The binder studied here covers a surface of strands, loops and short helices on a DUF2493 domain-containing protein from Hyphomicrobiales, where greasy side chains lie among charged and polar ones. All structures and binding effects described are predicted by computer, and none has been measured.

Target sequence: MRVLVCGGREYANRKRLRSALSDMHKEAPISVVIAGGAPGADRLAEEWARHYGVPAIRMEANWTRYGKKAGPIRNQWMIDLCSPEVVVAFPGGFGTTDMIRRARSANIKVIEVDGWRS

Starting binder: EEEEEEEEEYEEAMEADKKRIVRLEKELERLEKEKPGGFKGDKGFTPEALEIYIKVLRKMLEDEKEFLKSQ

Predicted complex (target, then binder):
Amino acid sequence: MRVLVCGGREYANRKRLRSALSDMHKEAPISVVIAGGAPGADRLAEEWARHYGVPAIRMEANWTRYGKKAGPIRNQWMIDLCSPEVVVAFPGGFGTTDMIRRARSANIKVIEVDGWRS
Amino acid sequence: EEEEEEEEEYEEAMEADKKRIVRLEKELERLEKEKPGGFKGDKGFTPEALEIYIKVLRKMLEDEKEFLKSQ
């Protein structure tokens, strides 16, 4: 199962992210983690992948070329090039909201992990 | 919406742009030397996942190089 992870740059709940990905991995093995390379949720997902021997693919936005539109453009590239089968979204800002919208428009399942895990 | 992206990240991204090109070229070169399917550096890569990874790296590199040529 190809999993795209997104969420906020300040998302720091490693325990919640690990439990979410590990539960998914048990139910249907994750073959690759796709993320945007930002601090926070993206980095924690890469840590999870490394710890469990799952490959991680980082697709970074081109801020110098596209400025403020770089994130949304990169989010579409991840859909087009990686064909994620599910998007796991942790709490985040506009970039995360954009990713969710694009995934749903592409008929990709979205799992929103709320911040209620405190 | 797109217009709510942080401007301060733009300045930081400009400095990172040159470093990113170098990093992307090194990673593609490394993958070529290690041969698809046999690579052990990032544990767990299947042929399918490696193919996707190469496509992503190529896209990012081409996009960065196009921008540099337009300056």

This 71-residue minibinder meets the target with two helices and the loop between them. Each step makes swaps in the binder and compares the result with the current lead, initially the starting design.

## Step 1

Q: In the first helix, binder Y10 grazes target W63 and G67, while binder A13 rests on target W63. What does Y10F+A13E do?

A: Predicted affinity is about the same, and the start remains the lead. Neither new residue keeps a steady target contact, suggesting that this edge contributes little.

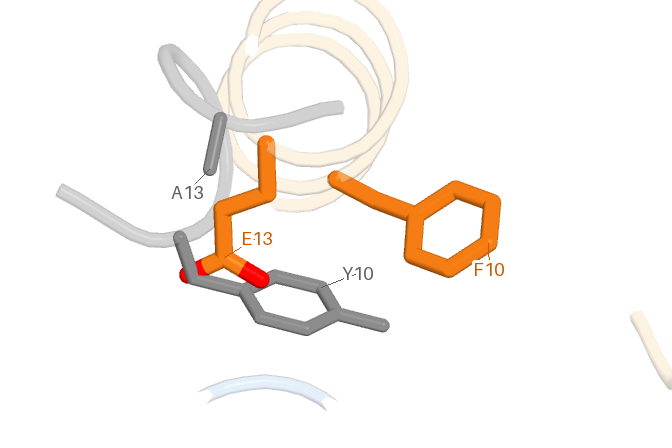
Y10F+A13E, with the old binder overlaid on the new pose, old side chains gray and new ones orange; target residues, blue in these close-ups, are too distant to appear. Throughout, dashed lines are the polar contacts of just the one model drawn; the text follows the consensus of the predictions, so the two can differ.

## Step 2

Q: In the second helix, binder M60 lies against target M59 and E60, and binder E64 brushes target N62. How does M60L+E64S fare?

A: The pair is predicted to be harmless but is not adopted. Leucine packs against target M59 and W77, and serine still only brushes target N62. Binder R20 loses its salt bridge to target E60, but leucine seems an adequate greasy substitute for methionine.

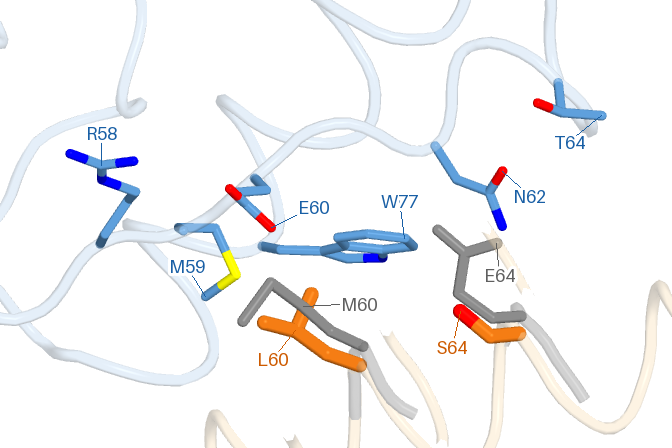
M60L+E64S beside target M59, E60, N62 and W77.

## Step 3

Q: Binder A13 touches target W63, and F67, near the binder's end, covers target T64 and R65. What follows from A13I+F67L?

A: Predicted affinity decreases, so both are dropped. Isoleucine meets target T64 and leucine keeps the ring's partners, but binder E66 loses its salt bridge to target R65. A flat ring may support that arginine better, though either swap could be responsible.

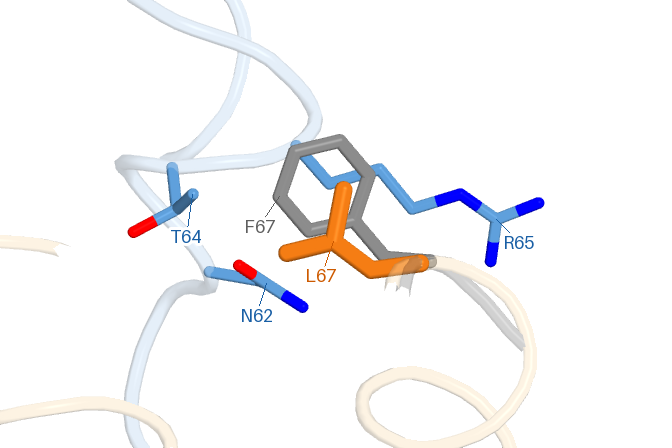
F67L near target N62, T64 and R65.

## Step 4

Q: Binder G44, in the loop, skims target P55. Binder A49, in the second helix, hardly reaches target V32 and I57. What comes of G44K+A49N?

A: Predicted affinity increases, and this becomes the current lead. Lysine lies along target G53 and P55, while asparagine packs against target R2 and V32 and hydrogen-bonds to target S31. Longer side chains probably reach surface that the small ones left uncovered, but their separate contributions are unknown.

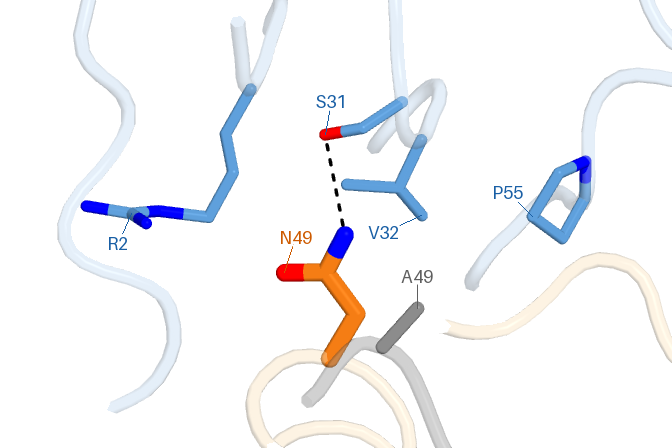
A49N among target R2, S31, V32 and P55.

## Step 5

Q: In the binder's loop, K43 has no lasting target contact and F45 sits on target P55 and I57. What is the effect of K43A+F45W?

A: Predicted affinity hardly moves, and the lead stands. Tryptophan adds target V32 to the ring's contacts. Alanine settles on target P55 as binder K44 leaves it, so the loop may simply be trading contacts.

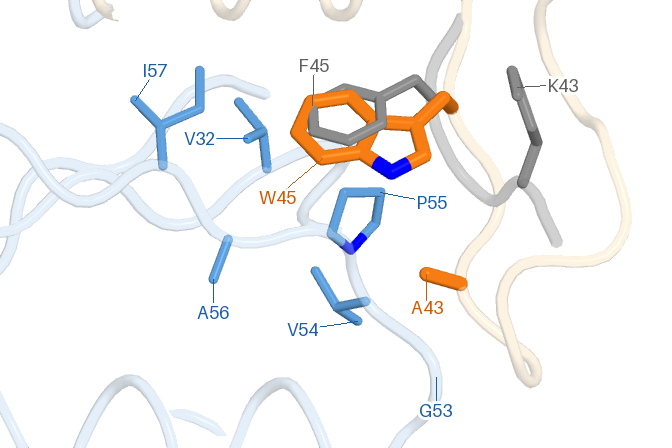
K43A+F45W by target V32, P55 and I57.

## Step 6

Q: In the first helix, binder D17 packs against and hydrogen-bonds to target T64, while binder E27 has no regular target partner. What does D17Q+E27R change?

A: Binding is predicted to stay much the same, and neither swap is kept. Neither new residue holds on to the target, and binder R20 loses its salt bridge to target E60. These polar links appear dispensable here, perhaps because water competes for them.

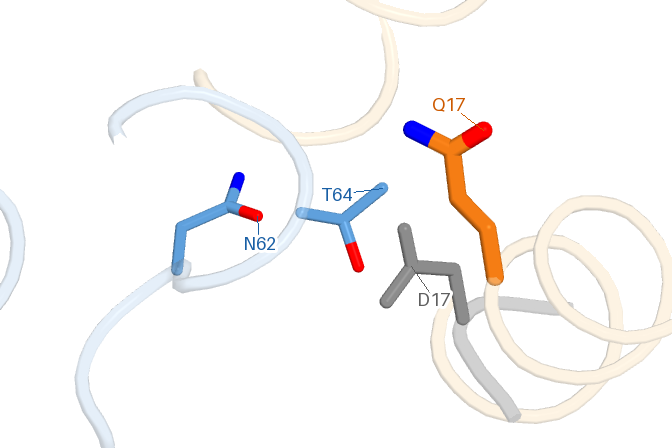
D17Q near target N62 and T64.

## Step 7

Q: In the current lead, binder A13 touches target T64, and binder F67 covers target T64 and R65. How does A13N+F67T compare?

A: Predicted affinity is lower, and the pair is discarded. Asparagine hydrogen-bonds to target T64 and threonine to target N62. However, target R65 loses the ring's cover, its salt bridge with binder E66 and a backbone hydrogen bond with binder D63. The new bonds probably cannot repay those losses.

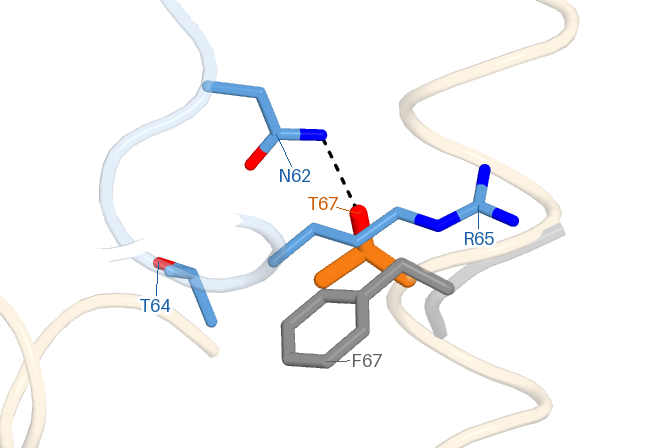
F67T beside target N62, T64 and R65.

## Step 8

Q: In the second helix, binder V56 nestles against target I57 and M59, and binder E66 forms a salt bridge with target R65. What happens with V56E+E66H?

A: The pair is predicted to weaken binding greatly and is rejected. No reliable bound arrangement emerges, so the new contacts are unknown. Burying a charge against greasy residues is a plausible cause, although histidine is also a poor salt-bridge partner for arginine.

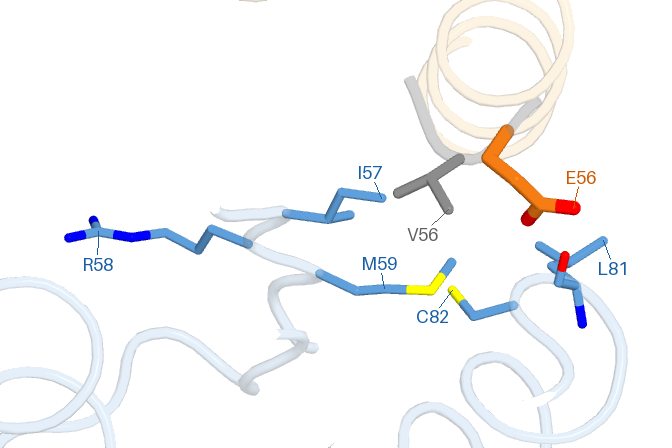
V56E overlaid on the earlier design's pose, near target I57, M59, L81 and C82.

## Step 9

Q: Binder R20 pairs with the charge of target E60, and binder K59 stretches across target M59, W77 and L81. Where does R20H+K59M leave the design?

A: It is predicted to be harmful and is set aside. Methionine keeps the lysine's partners, and histidine hydrogen-bonds to target E60. Yet target E60 loses its salt bridges to both binder R20 and R23. That may matter, as may the removal of lysine's charge.

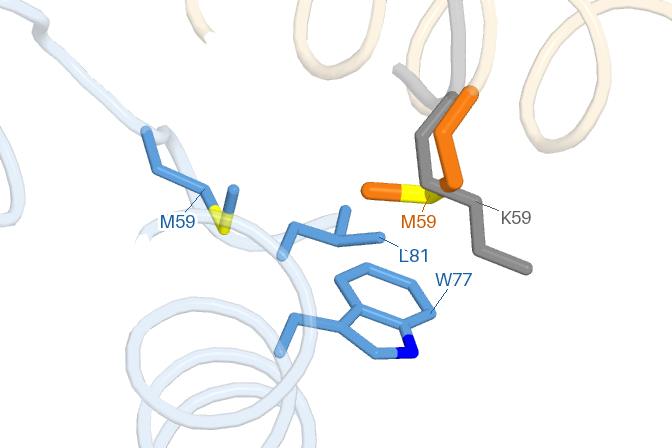
K59M against target M59, W77 and L81.

## Step 10

Q: Binder K59 spans target M59, W77 and L81, and its neighbor M60 presses on target M59 and E60. What does K59L+M60V bring?

A: Predicted affinity decreases, leaving the lead in place. Leucine retains target W77 and L81 but not M59, which valine scarcely reaches. These shorter, branched side chains probably leave the target's methionine poorly covered.

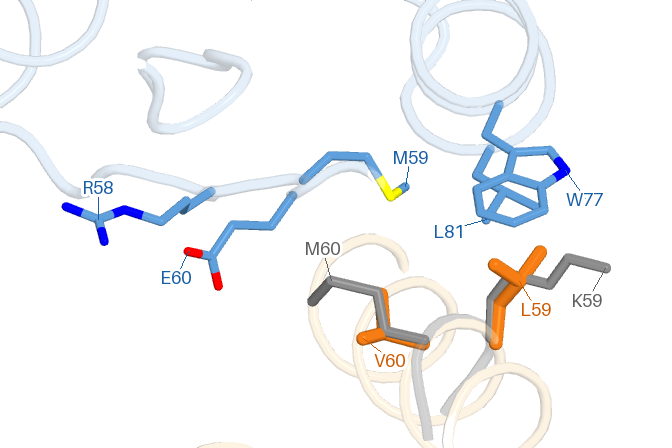
K59L+M60V near target M59, E60, W77 and L81.

## Step 11

Q: Binder F45 rests on target P55 and I57. Binder D63 hydrogen-bonds to target N62, R65 and Y66, forms a salt bridge with that arginine and packs against target W77. How does F45T+D63E turn out?

A: This combination is predicted to weaken binding and goes no further. Threonine only skims target P55, and binder F39 takes over the ring's contacts. Glutamate keeps much of the polar network, but target R65 loses the backbone hydrogen bond and its bridge to binder E66. Either the missing ring or the longer acid could explain the decline.

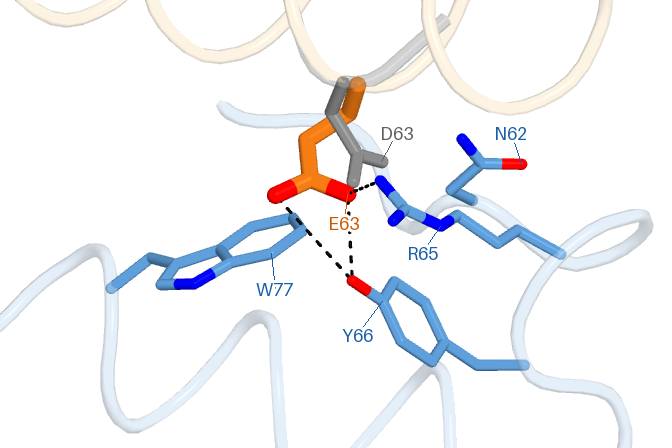
D63E among target N62, R65, Y66 and W77.

## Step 12

Q: Binder V56 contacts target I57 and M59, while binder E64 lightly touches target N62. What results from V56A+E64G?

A: Predicted affinity is higher, making this the current lead. Alanine touches only target M59, and glycine remains marginal. Binder I52 shifts from target I57 to R2, binder K59 leaves target M59, and binder R20 trades its salt bridge with target E60 for packing. The contacts offer no clear explanation; smaller side chains may let the helix seat more comfortably.

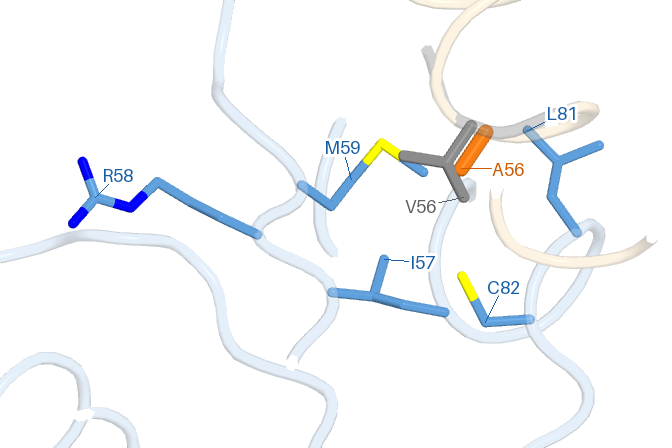
V56A facing target I57, M59, L81 and C82.

## Step 13

Q: Binder F45 lies on target P55 and I57, and binder K59 now on target W77 and L81. What does F45W+K59F do?

A: Predicted affinity is much lower, so the lead holds. Tryptophan adds target V32, and phenylalanine keeps both of the lysine's partners. The contacts do not explain the drop, though a rigid ring may fit badly where a flexible, charged chain lay.

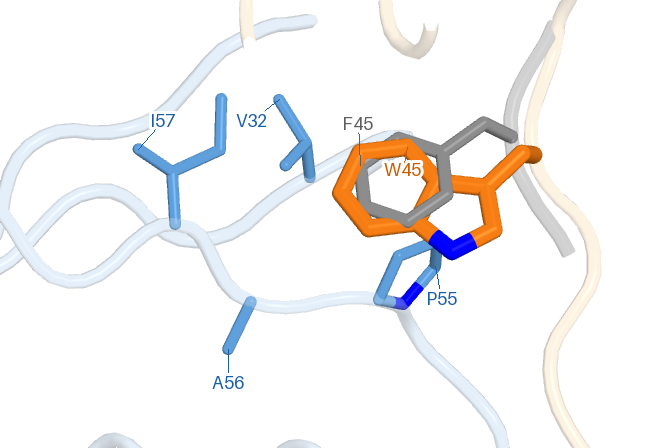
F45W beside target V32, P55, A56 and I57.

## Step 14

Q: Binder F45 covers target P55 and I57, and binder K55, in the second helix, just reaches target L81. What about F45W+K55A?

A: These swaps are predicted to be harmful together and are not retained. Tryptophan again gains target V32, alanine has no steady contact, and binder K43 replaces K44 on target P55. The larger ring may disturb the loop, or the lost lysine may matter.

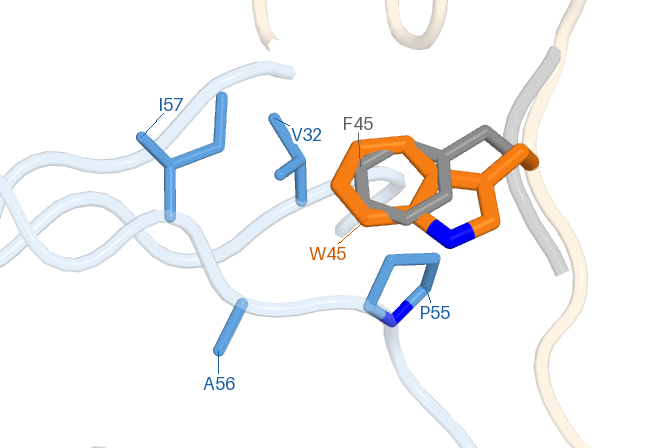
F45W near target V32, P55, A56 and I57.

## Step 15

Q: Neither E27 nor K43 of the binder touches the target consistently. What is the effect of E27R+K43A?

A: Predicted affinity decreases, and the lead is unchanged. Arginine finds no stable partner, while alanine meets target V54 and P55 and binder K44 loses that proline. Binder R20 regains its salt bridge to target E60, evidently without enough benefit. Both swaps appeared earlier in neutral pairs, so context may matter.

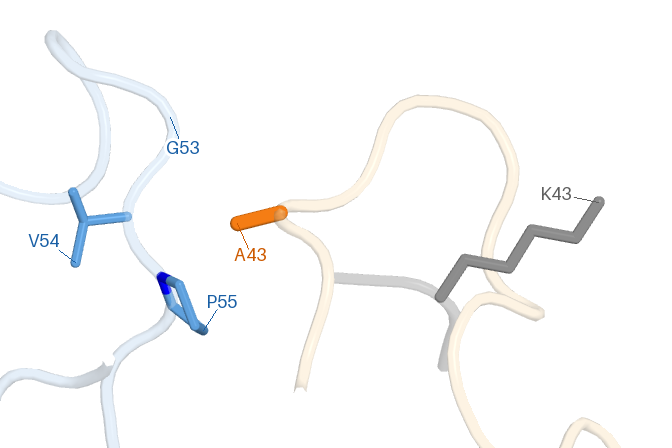
K43A near target G53, V54 and P55, with the old binder overlaid on the new pose.

## Step 16

Q: Binder E27 makes no steady target contact, and binder F45 packs against target P55 and I57. How does E27R+F45W perform?

A: Predicted affinity is lower, and neither swap carries forward. Arginine stays unpartnered, while tryptophan spreads over target V32, P55, A56 and I57. The contacts do not account for the loss, and touching more residues need not mean a better fit.

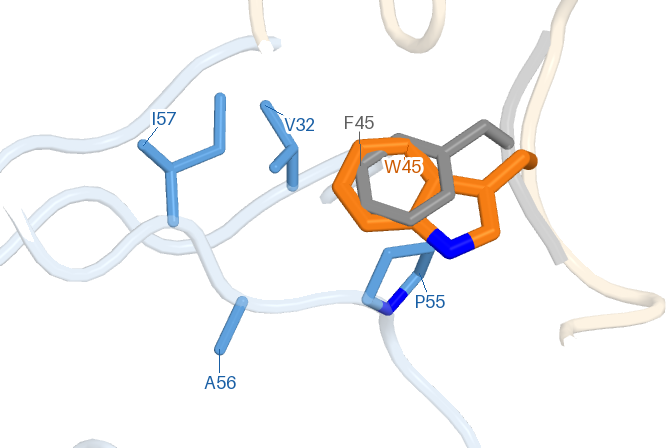
F45W against target V32, P55, A56 and I57.

## Step 17

Q: Binder L24, in the first helix, grazes target E60, and binder F67 covers target T64 and R65. What follows from L24F+F67E?

A: The pair is predicted to weaken binding sharply and is dropped. The new phenylalanine packs against target E60. Glutamate still touches target T64 and R65 but forms no salt bridge, and binder D63 loses its backbone hydrogen bond to that arginine. Losing the ring at 67 is a likely cause, though L24F may contribute.

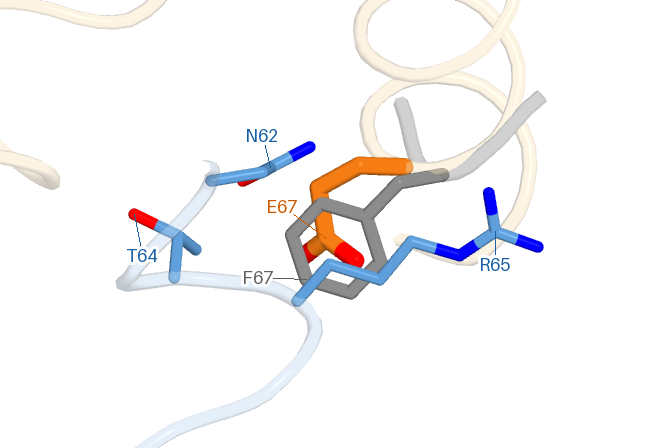
F67E near target N62, T64 and R65.

## What the target wants

The best design is the lead from step 12, carrying G44K+A49N+V56A+E64G. Its predicted affinity is much higher than the start's, and its interface is modelled with confidence.

Final binder: EEEEEEEEEYEEAMEADKKRIVRLEKELERLEKEKPGGFKGDKKFTPENLEIYIKALRKMLEDGKEFLKSQ

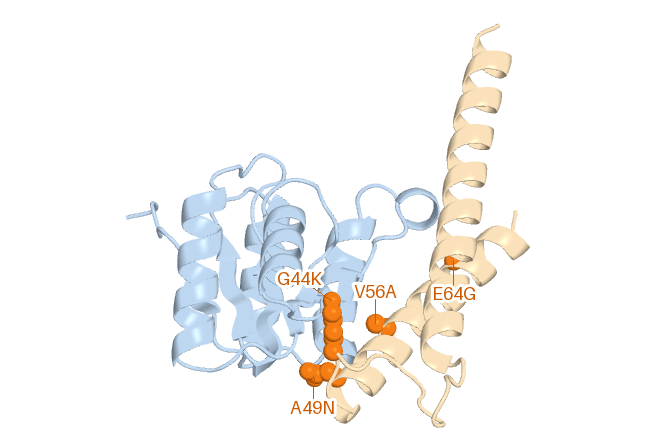
The final complex, with the target pale blue, the binder pale orange and side chains that differ from the start shown as orange spheres.

Because swaps came in pairs, preferences at single positions are inferences. Around target N62, T64, R65 and Y66, the predictions favor binder D63 as a short hydrogen-bonding acid, E66 as a charge partner and F67 as an aromatic cover. Every pair that replaces one of these lowers predicted affinity.

Along target M59, W77 and L81, they favor a small, uncharged residue at binder 56, flexible lysine at 59, and methionine or leucine at 60. Binder 64 needs no side chain, while I52 and Y53 supply further packing.

Near target P55 and I57, they favor phenylalanine at binder 45, flanked by lysine at 44 and by asparagine at 49, which reaches target R2, S31 and V32. The first helix seems less demanding, although binder R23 keeps a salt bridge with target E60.

The predictions argue against a charge at binder 56, a ring at 59, valine at 60 and loss of the ring at 45 or 67. Tryptophan at 45 widens contact, but no pair containing it improves predicted binding.